Designing a minibinder against a bacterial DUF4304 domain-containing protein

This site posed a problem of charge and shape. It was made largely of loops rich in lysine and arginine, with aromatic rings and a few acids among them, so a binder had to accommodate charged groups, exposed backbone and greasy patches together.

The target was a bacterial DUF4304 domain-containing protein: MNIERKQMESELKEYCISFLRERGFKGSFPNLYKETKGFVCLINFQFFSSGGSFCINLSYAEPNRNNVYYKKETEAKKLKASQTRKRVRLGSENLEGDNWFSFGKTSYGEFRGNPTSPSELIEIINNLITNQAELWWVTKNEKTKS

The starting binder was a 76-residue helical design: DEDLRFNQTRDVADVLRPVRALIAEGAPEKAREGFEADSKRILDEYEEAGFPDDFIAEFRRKLGEIRAEIERALAQ

The two are predicted to dock like this:
């Protein structure tokens, strides 16, 4: 893991994970969860294997789900966002497209967008958690109760 | 399941994008290396979650198409 990725992960752990914990999230980087009544919010940080960027996957699960499509029972809080039925990307338009946060160069010299400092990315991500992710989870939580 | 199929399509795209970028840069050996790492990670996650066998088999089939693209590049 190169130094830019180590720095980005360190900033996320120090400032983004603490921000999430203040909002009731538990677990450890890169997979966190927040349990509410009958609903579990899931968030996952997925680093690009060629370096220089990551995306943040949002999902949810129901604590008493015995999903007919899954061969195993797994506690909702232990699911990674990639292991759920519905997964969206933080920062995407209407949570329907793709979005990657760039902090450095890929191993092949190109990747999405212009690199941004880790501290600026943290500010952007924490805003999106508040103004996009939390609203999305509220909406999905309301729908699972109807 | 439309949601699961959408997620799988995104996972396939995540594997394919760096493969094609590396092939275009003349580095098909690096494309193979990244492909194997990404593929293993995703398959391990699917198996850990207990996804249906036909879902995983479809994903493996799509990975086979990407692998064929890499092998063609290596043969040049």
């Amino acid at each position: 893991m190169n130094i830019e990725r180590k720095q980005m992960e360190s900033e996320l752990k120090e400032y983004c994970i603490s921000f999430l914990r203040e909002r009731g999230f538990k677990g450890s980087f890169p997979n966190l969860y927040k349990e509410t009544k009958g609903f579990v919010c899931l968030i996952n940080f997925q680093f690009f294997s060629s370096g220089g960027s990551f995306c943040i996957n949002l999902s949810y699960a129901e604590p008493n789900r015995n999903n007919v499509y899954y061969k195993k029972e797994t506690e909702a809080k232990k699911l990674k966002a990639s292991q759920t039925r519905k997964r969206v990307r933080l920062g995407s338009e209407n949570l329907e497209g793709d979005n990657w946060f760039s902090f450095g160069k890929t191993s092949y010299g190109e990747f999405r967008g212009n690199p941004t400092s880790p501290s600026e990315l943290i500010e952007i991500i924490n805003n999106l958690i508040t103004n996009q992710a939390e609203l999305w989870w509220v909406t999905k939580n309301e729908k699972t109760k109807s | 399941d439309e949601d699961l199929r959408f997620n799988q399509t995104r996972d396939v795209a995540d594997v394919l994008r760096p493969v094609r970028a590396l092939i275009a840069e003349g580095a098909p050996e690096k494309a193979r290396e990244g492909f194997e790492a990404d593929s293993k990670r995703i398959l391990d996650e699917y198996e850990e979650a207990g996804f249906p066998d036909d879902f995983i088999a479809e994903f493996r089939r799509k990975l086979g198409e990407i692998r064929a693209e890499i092998e063609r590049a290596l043969a040049q």

Nothing was tested at the bench, and all structures and binding effects were computed. Each mutant was made from the best design so far, called the baseline, and compared with it.

For L22V, F51A and D53A, predicted binding deteriorated. Binder Val22 still lay against target Tyr108, but Ala51 touched Tyr69 instead of Tyr70 and Gln83, and Ala53 gave up the salt bridge to Lys71. New contacts along the binder's first helix apparently did not compensate, though no single mutation could be blamed.

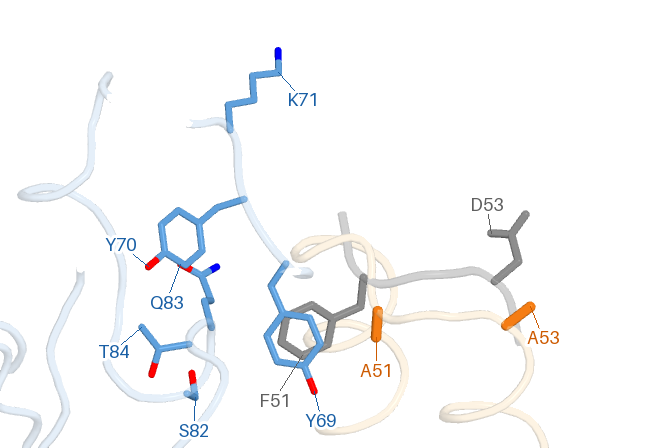
F51A and D53A near target Tyr70, Lys71 and Gln83, with old side chains gray, new ones orange and target residues blue. Each close-up shows one of several predicted models, with close polar atoms joined by dashes; only those that persist from model to model count as bonds in the text.

After N7D, R41Y and E48T, modelled binding dropped sharply, leaving no reliable complex. Binder Asn7 had hydrogen-bonded to the backbone of target Thr84 and Arg85, Glu48 had bonded to Gln83, and Arg41 had only grazed Gln46. Aspartate lacks asparagine's hydrogen-bond donor, which was one possible cause.

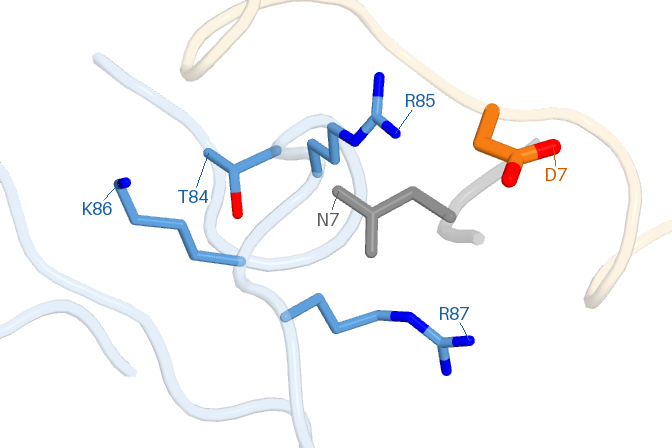
N7D beside target Thr84, Arg85, Lys86 and Arg87.

Calculations on P18Q, D38P and A49Q indicated that they strongly disfavored complex formation, and no placement could be trusted. Binder Pro18 had rested on target Phe48, Asp38 had hydrogen-bonded to Ser49, and Ala49 had nestled against Tyr70 and Gln83. The mutant put polar groups at both packing positions and removed that hydrogen-bonding side chain.

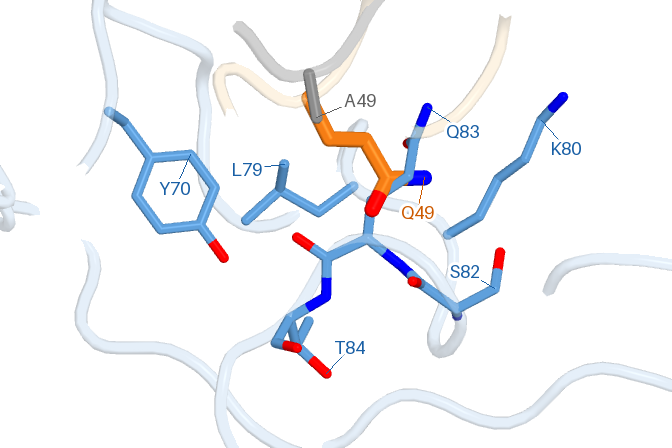
A49Q, overlaid on the baseline pose, near target Tyr70 and Gln83.

With N7Q, D14E and F51L, recognition of the target was predicted to deteriorate badly, without a credible binding mode. Binder Asp14 had engaged target Gln46 and Arg89, while Asn7 held the backbone and Phe51 covered Tyr70 and Gln83. These mutations were chemically conservative, suggesting that reach or shape mattered at one or more of the positions.

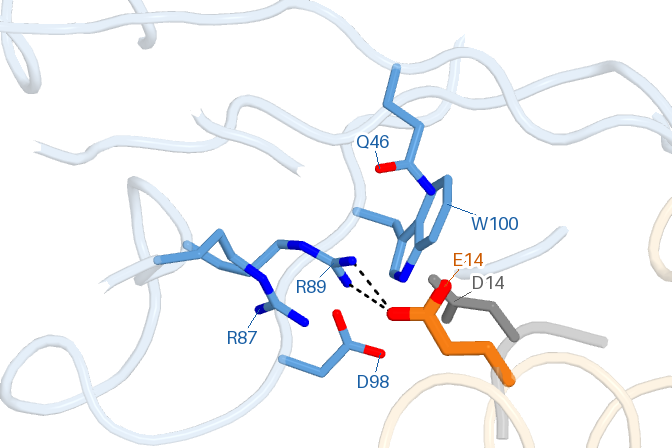
D14E near target Gln46, Arg87 and Arg89.

Given L4R, the mutant was expected to fall far short of the baseline, and it could not be placed with confidence. Binder Leu4 had lain against target Arg85. Arginine probably replaced that nonpolar contact with repulsion between like charges.

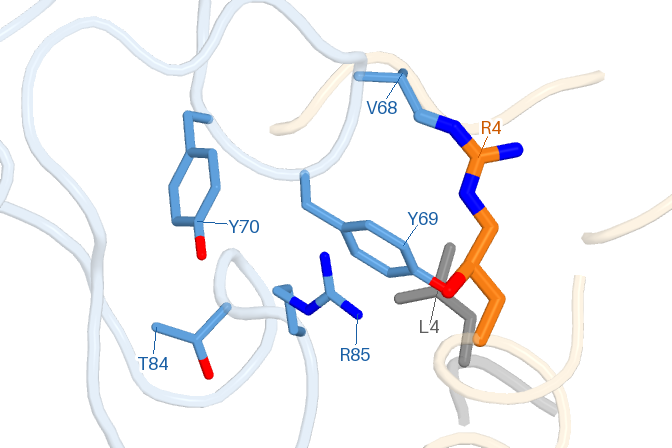
L4R beside target Tyr69 and Arg85.

For R10W, E45D and A49P, predicted binding improved. Binder Arg10 had sat close to the like charge of target Arg89, whereas Trp10 spread across Arg87, Arg89, Gly97 and Asp98. An indole suits arginine neighbors because it can stack against them without repulsion. Binder Asp45 turned packing against target Lys80 into a salt bridge and kept the backbone bond to Gln83. Pro49 retained Tyr70 and Gln83, reached Leu79 and added a main-chain hydrogen bond with Lys72. Binder Asp3 lost its salt bridge to target Lys86. The credit could not be divided, and all three mutations entered the baseline.

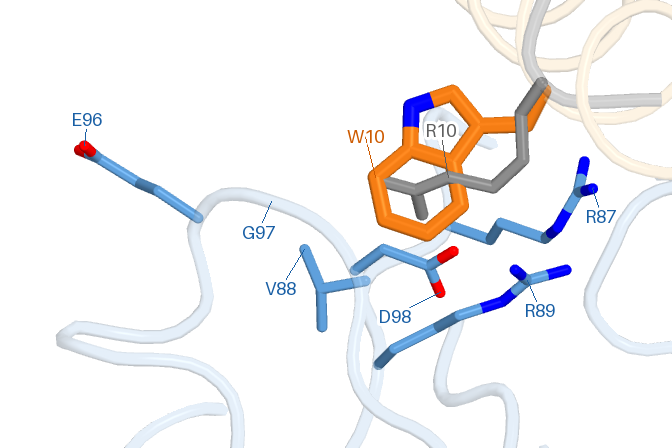
R10W among target Arg87, Arg89, Gly97 and Asp98.

After F6Y, P18L and R41A, modelled binding moved downward. Binder position 6 stayed peripheral, and position 41 had no lasting contact before or after. Leu18 touched target Ser49 as well as Phe48, but binder Leu22 left Tyr108 and Glu25 approached the like-charged Glu110. That end of the helix may have been seated less well.

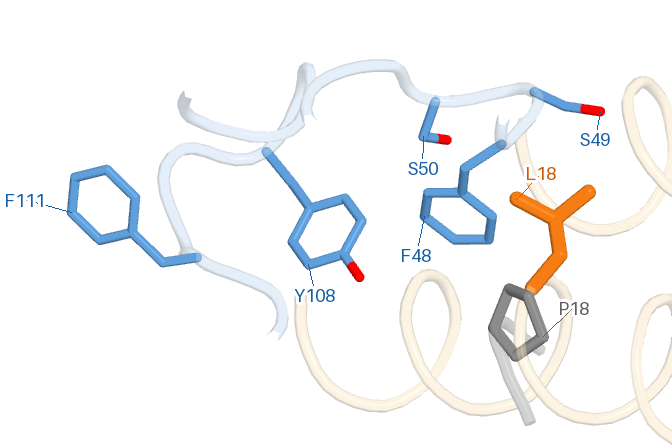
P18L near target Phe48, Ser49 and Tyr108.

Calculations on N7R, D38L and P49Q indicated a heavy penalty to complex formation, with no dependable pose. The mutations replaced binder Asn7, bonded to the backbone of target Arg85 and Arg87, along with Ser49's partner Asp38 and the closely fitted Pro49. Extra positive charge beside those arginines was one plausible liability.

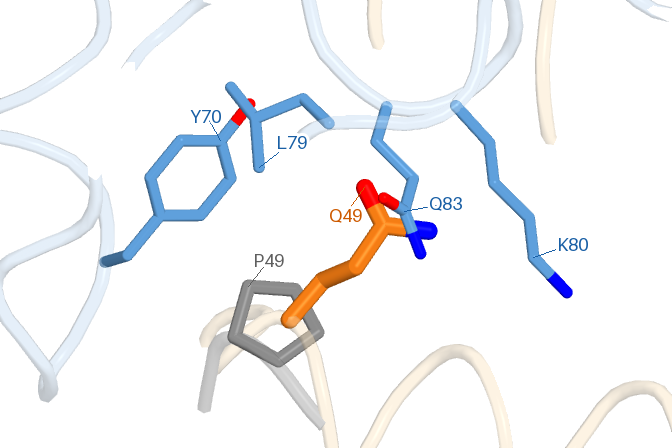
P49Q, overlaid on the baseline pose, near target Tyr70, Leu79 and Gln83.

With F6V, P18E and E47G, recognition was predicted to weaken. Binder Val6 lost a marginal contact, Glu18 kept target Phe48 and hydrogen-bonded to Ser50, and Gly47 made a backbone bond to Lys72. As in the mutant carrying Leu18, binder Leu22 came away from target Tyr108, which may have outweighed the added bonds.

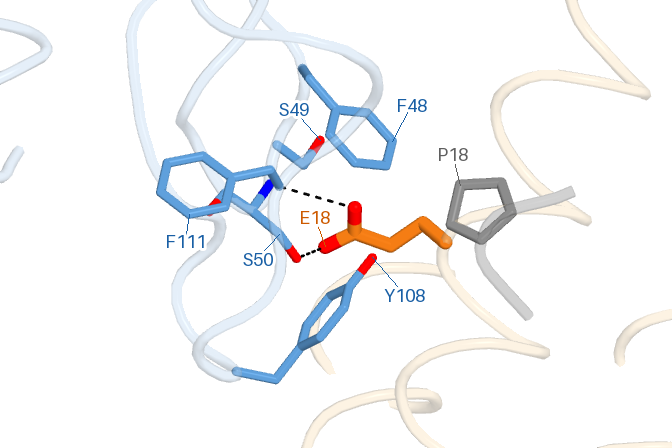
P18E near target Phe48, Ser50 and Tyr108.

Given D14Y, D45E and D53R, the mutant was expected to bind far less well than the baseline, and its pose was unresolved. Binder Asp14, Asp45 and Asp53 had paired with target Arg89, Lys80 and Lys71, respectively. Neutralizing the first, lengthening the second and reversing the third likely spoiled the charge match.

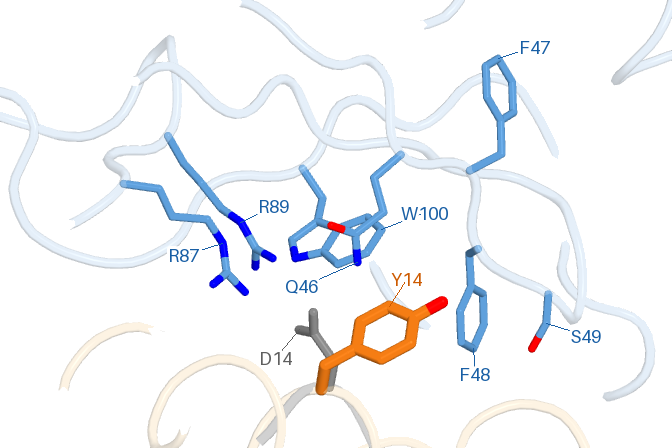
D14Y, overlaid on the baseline pose, near target Gln46, Arg89 and Trp100.

For R41A, E48R and D53G, predicted binding deteriorated severely. Binder position 41 stayed clear of the target, and Arg48 hydrogen-bonded to target Gln83, which Glu48 had only brushed. However, it brought positive charge near Lys72 and Lys80, while Gly53 lost the salt bridge to Lys71. Electrostatics again offered a reasonable explanation.

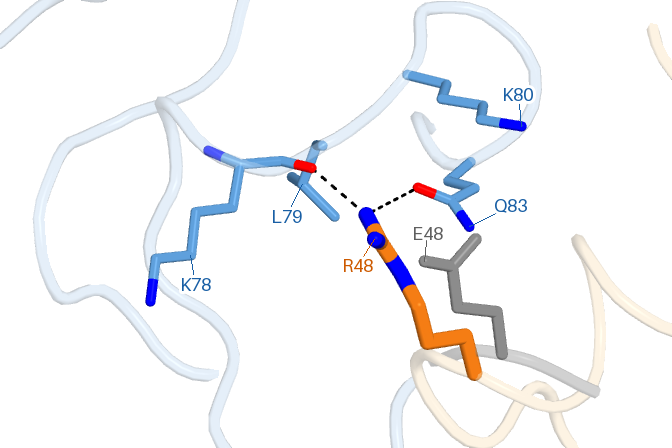
E48R near target Lys80 and Gln83.

After K30E, modelled binding went down. Binder Lys30 had no regular partner on the target, whereas Glu30 hydrogen-bonded to Ser107, and binder Asp45 gained a bond to Ser82. The contacts did not explain the decline.

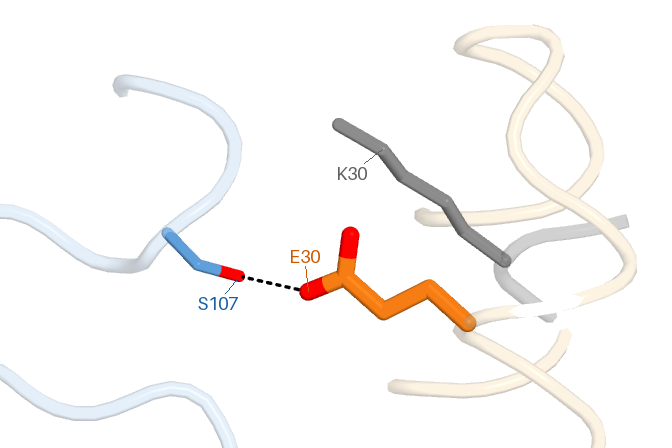
K30E beside target Ser107.

Calculations on P49L indicated that it greatly disfavored complex formation. Binder Leu49 kept target Gln83 but lost Tyr70, Leu79 and the main-chain bond with Lys72. Although binder Glu48 picked up a backbone bond to Lys72, Asp45 lost its own to Gln83. Since alanine and proline had both fitted, this spot seemed to need a compact residue.

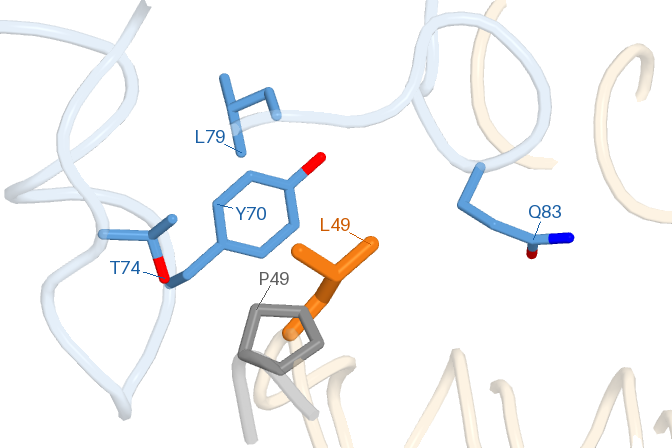
P49L near target Tyr70, Leu79 and Gln83.

With D45Q, recognition was predicted to suffer greatly. Binder Gln45 merely skimmed target Ser82 and Gln83, without the Lys80 salt bridge or the Gln83 backbone bond. The bonds from binder Asp14 to target Gln46 and from Pro49 to Lys72 also disappeared. The short acid had apparently helped to position more than its immediate neighbors.

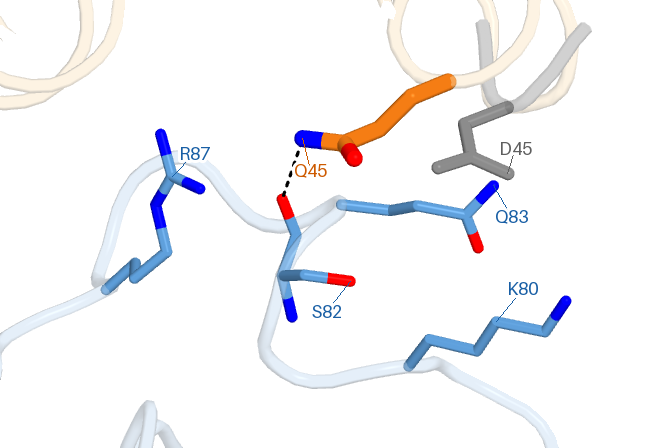
D45Q near target Lys80, Ser82 and Gln83.

Given G50F, the mutant was expected to trail the baseline by a wide margin. Binder Gly50 had made a main-chain hydrogen bond with target Lys71. Phe50 leaned on Thr74 instead, and binder Pro49 lost Tyr70 and Gln83. The loop probably depended on glycine's small size or backbone freedom to approach so closely.

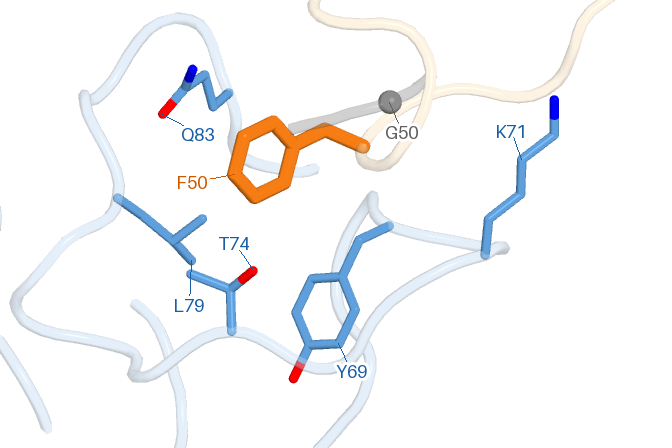
G50F near target Lys71, Thr74 and Gln83.

For I42P, predicted binding improved, and the mutation was kept. Binder Ile42 had made no sustained target contact, and Pro42 only grazed Ser82. Elsewhere, binder Asn7 gained hydrogen bonds to target Arg87 and the Ala81 backbone, Trp10 bonded to the Arg87 backbone, and Arg17 was no longer near the like-charged Arg112. Proline usually disturbs a helix, so the benefit may have come indirectly from reshaping the second helix.

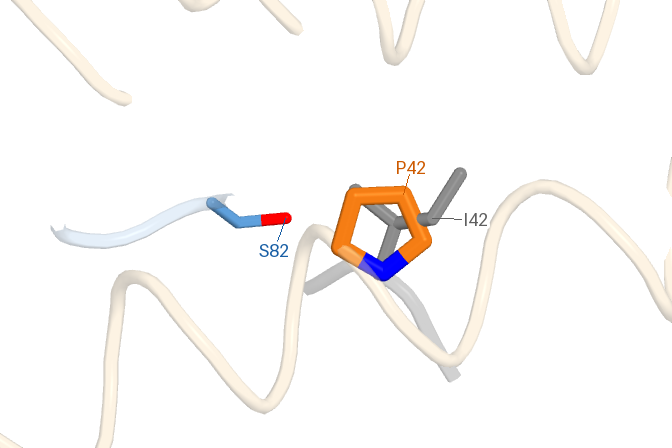
I42P beside target Ser82.

That mutant was the best overall. It carried R10W, I42P, E45D and A49P, had a confidently modelled interface, and was predicted to bind far better than the start.

Its sequence was: DEDLRFNQTWDVADVLRPVRALIAEGAPEKAREGFEADSKRPLDDYEEPGFPDDFIAEFRRKLGEIRAEIERALAQ

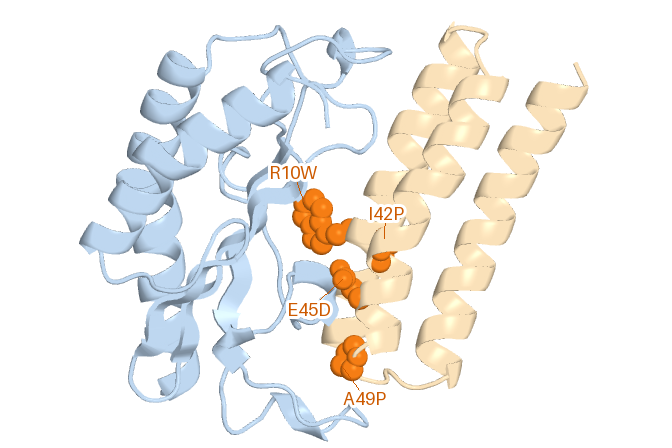
The final complex, with the target pale blue, the binder pale orange and mutated side chains as orange spheres.

Along the binder's first helix, the predictions favored a match to the target's arginines: nonpolar Leu4 on Arg85, the short amide of Asn7 against the neighboring backbone, aromatic Trp10 across Arg87 and Arg89, and Asp11 and Asp14 as their counter-charges. Farther along, Pro18, Ala21 and Leu22 provided nonpolar cover for the target's aromatic patch of Phe48, Tyr108 and Phe111.

On the second helix and following loop, they favored Asp38 facing target Ser49, proline at 42, and a short acid at 45 for Lys80. Compact Pro49 and Gly50 lay along the backbone of target Lys71 and Lys72, with Phe51 on Tyr70 and Gln83. The single mutations gave the firmest warnings, against positive charge at binder position 4, a neutral amide at 45, and bulk at 49 or 50, while preferences drawn from combined mutations remained tentative. Extra hydrogen bonds alone did not ensure a better prediction, and the favored design paired complementary charges with a close backbone fit.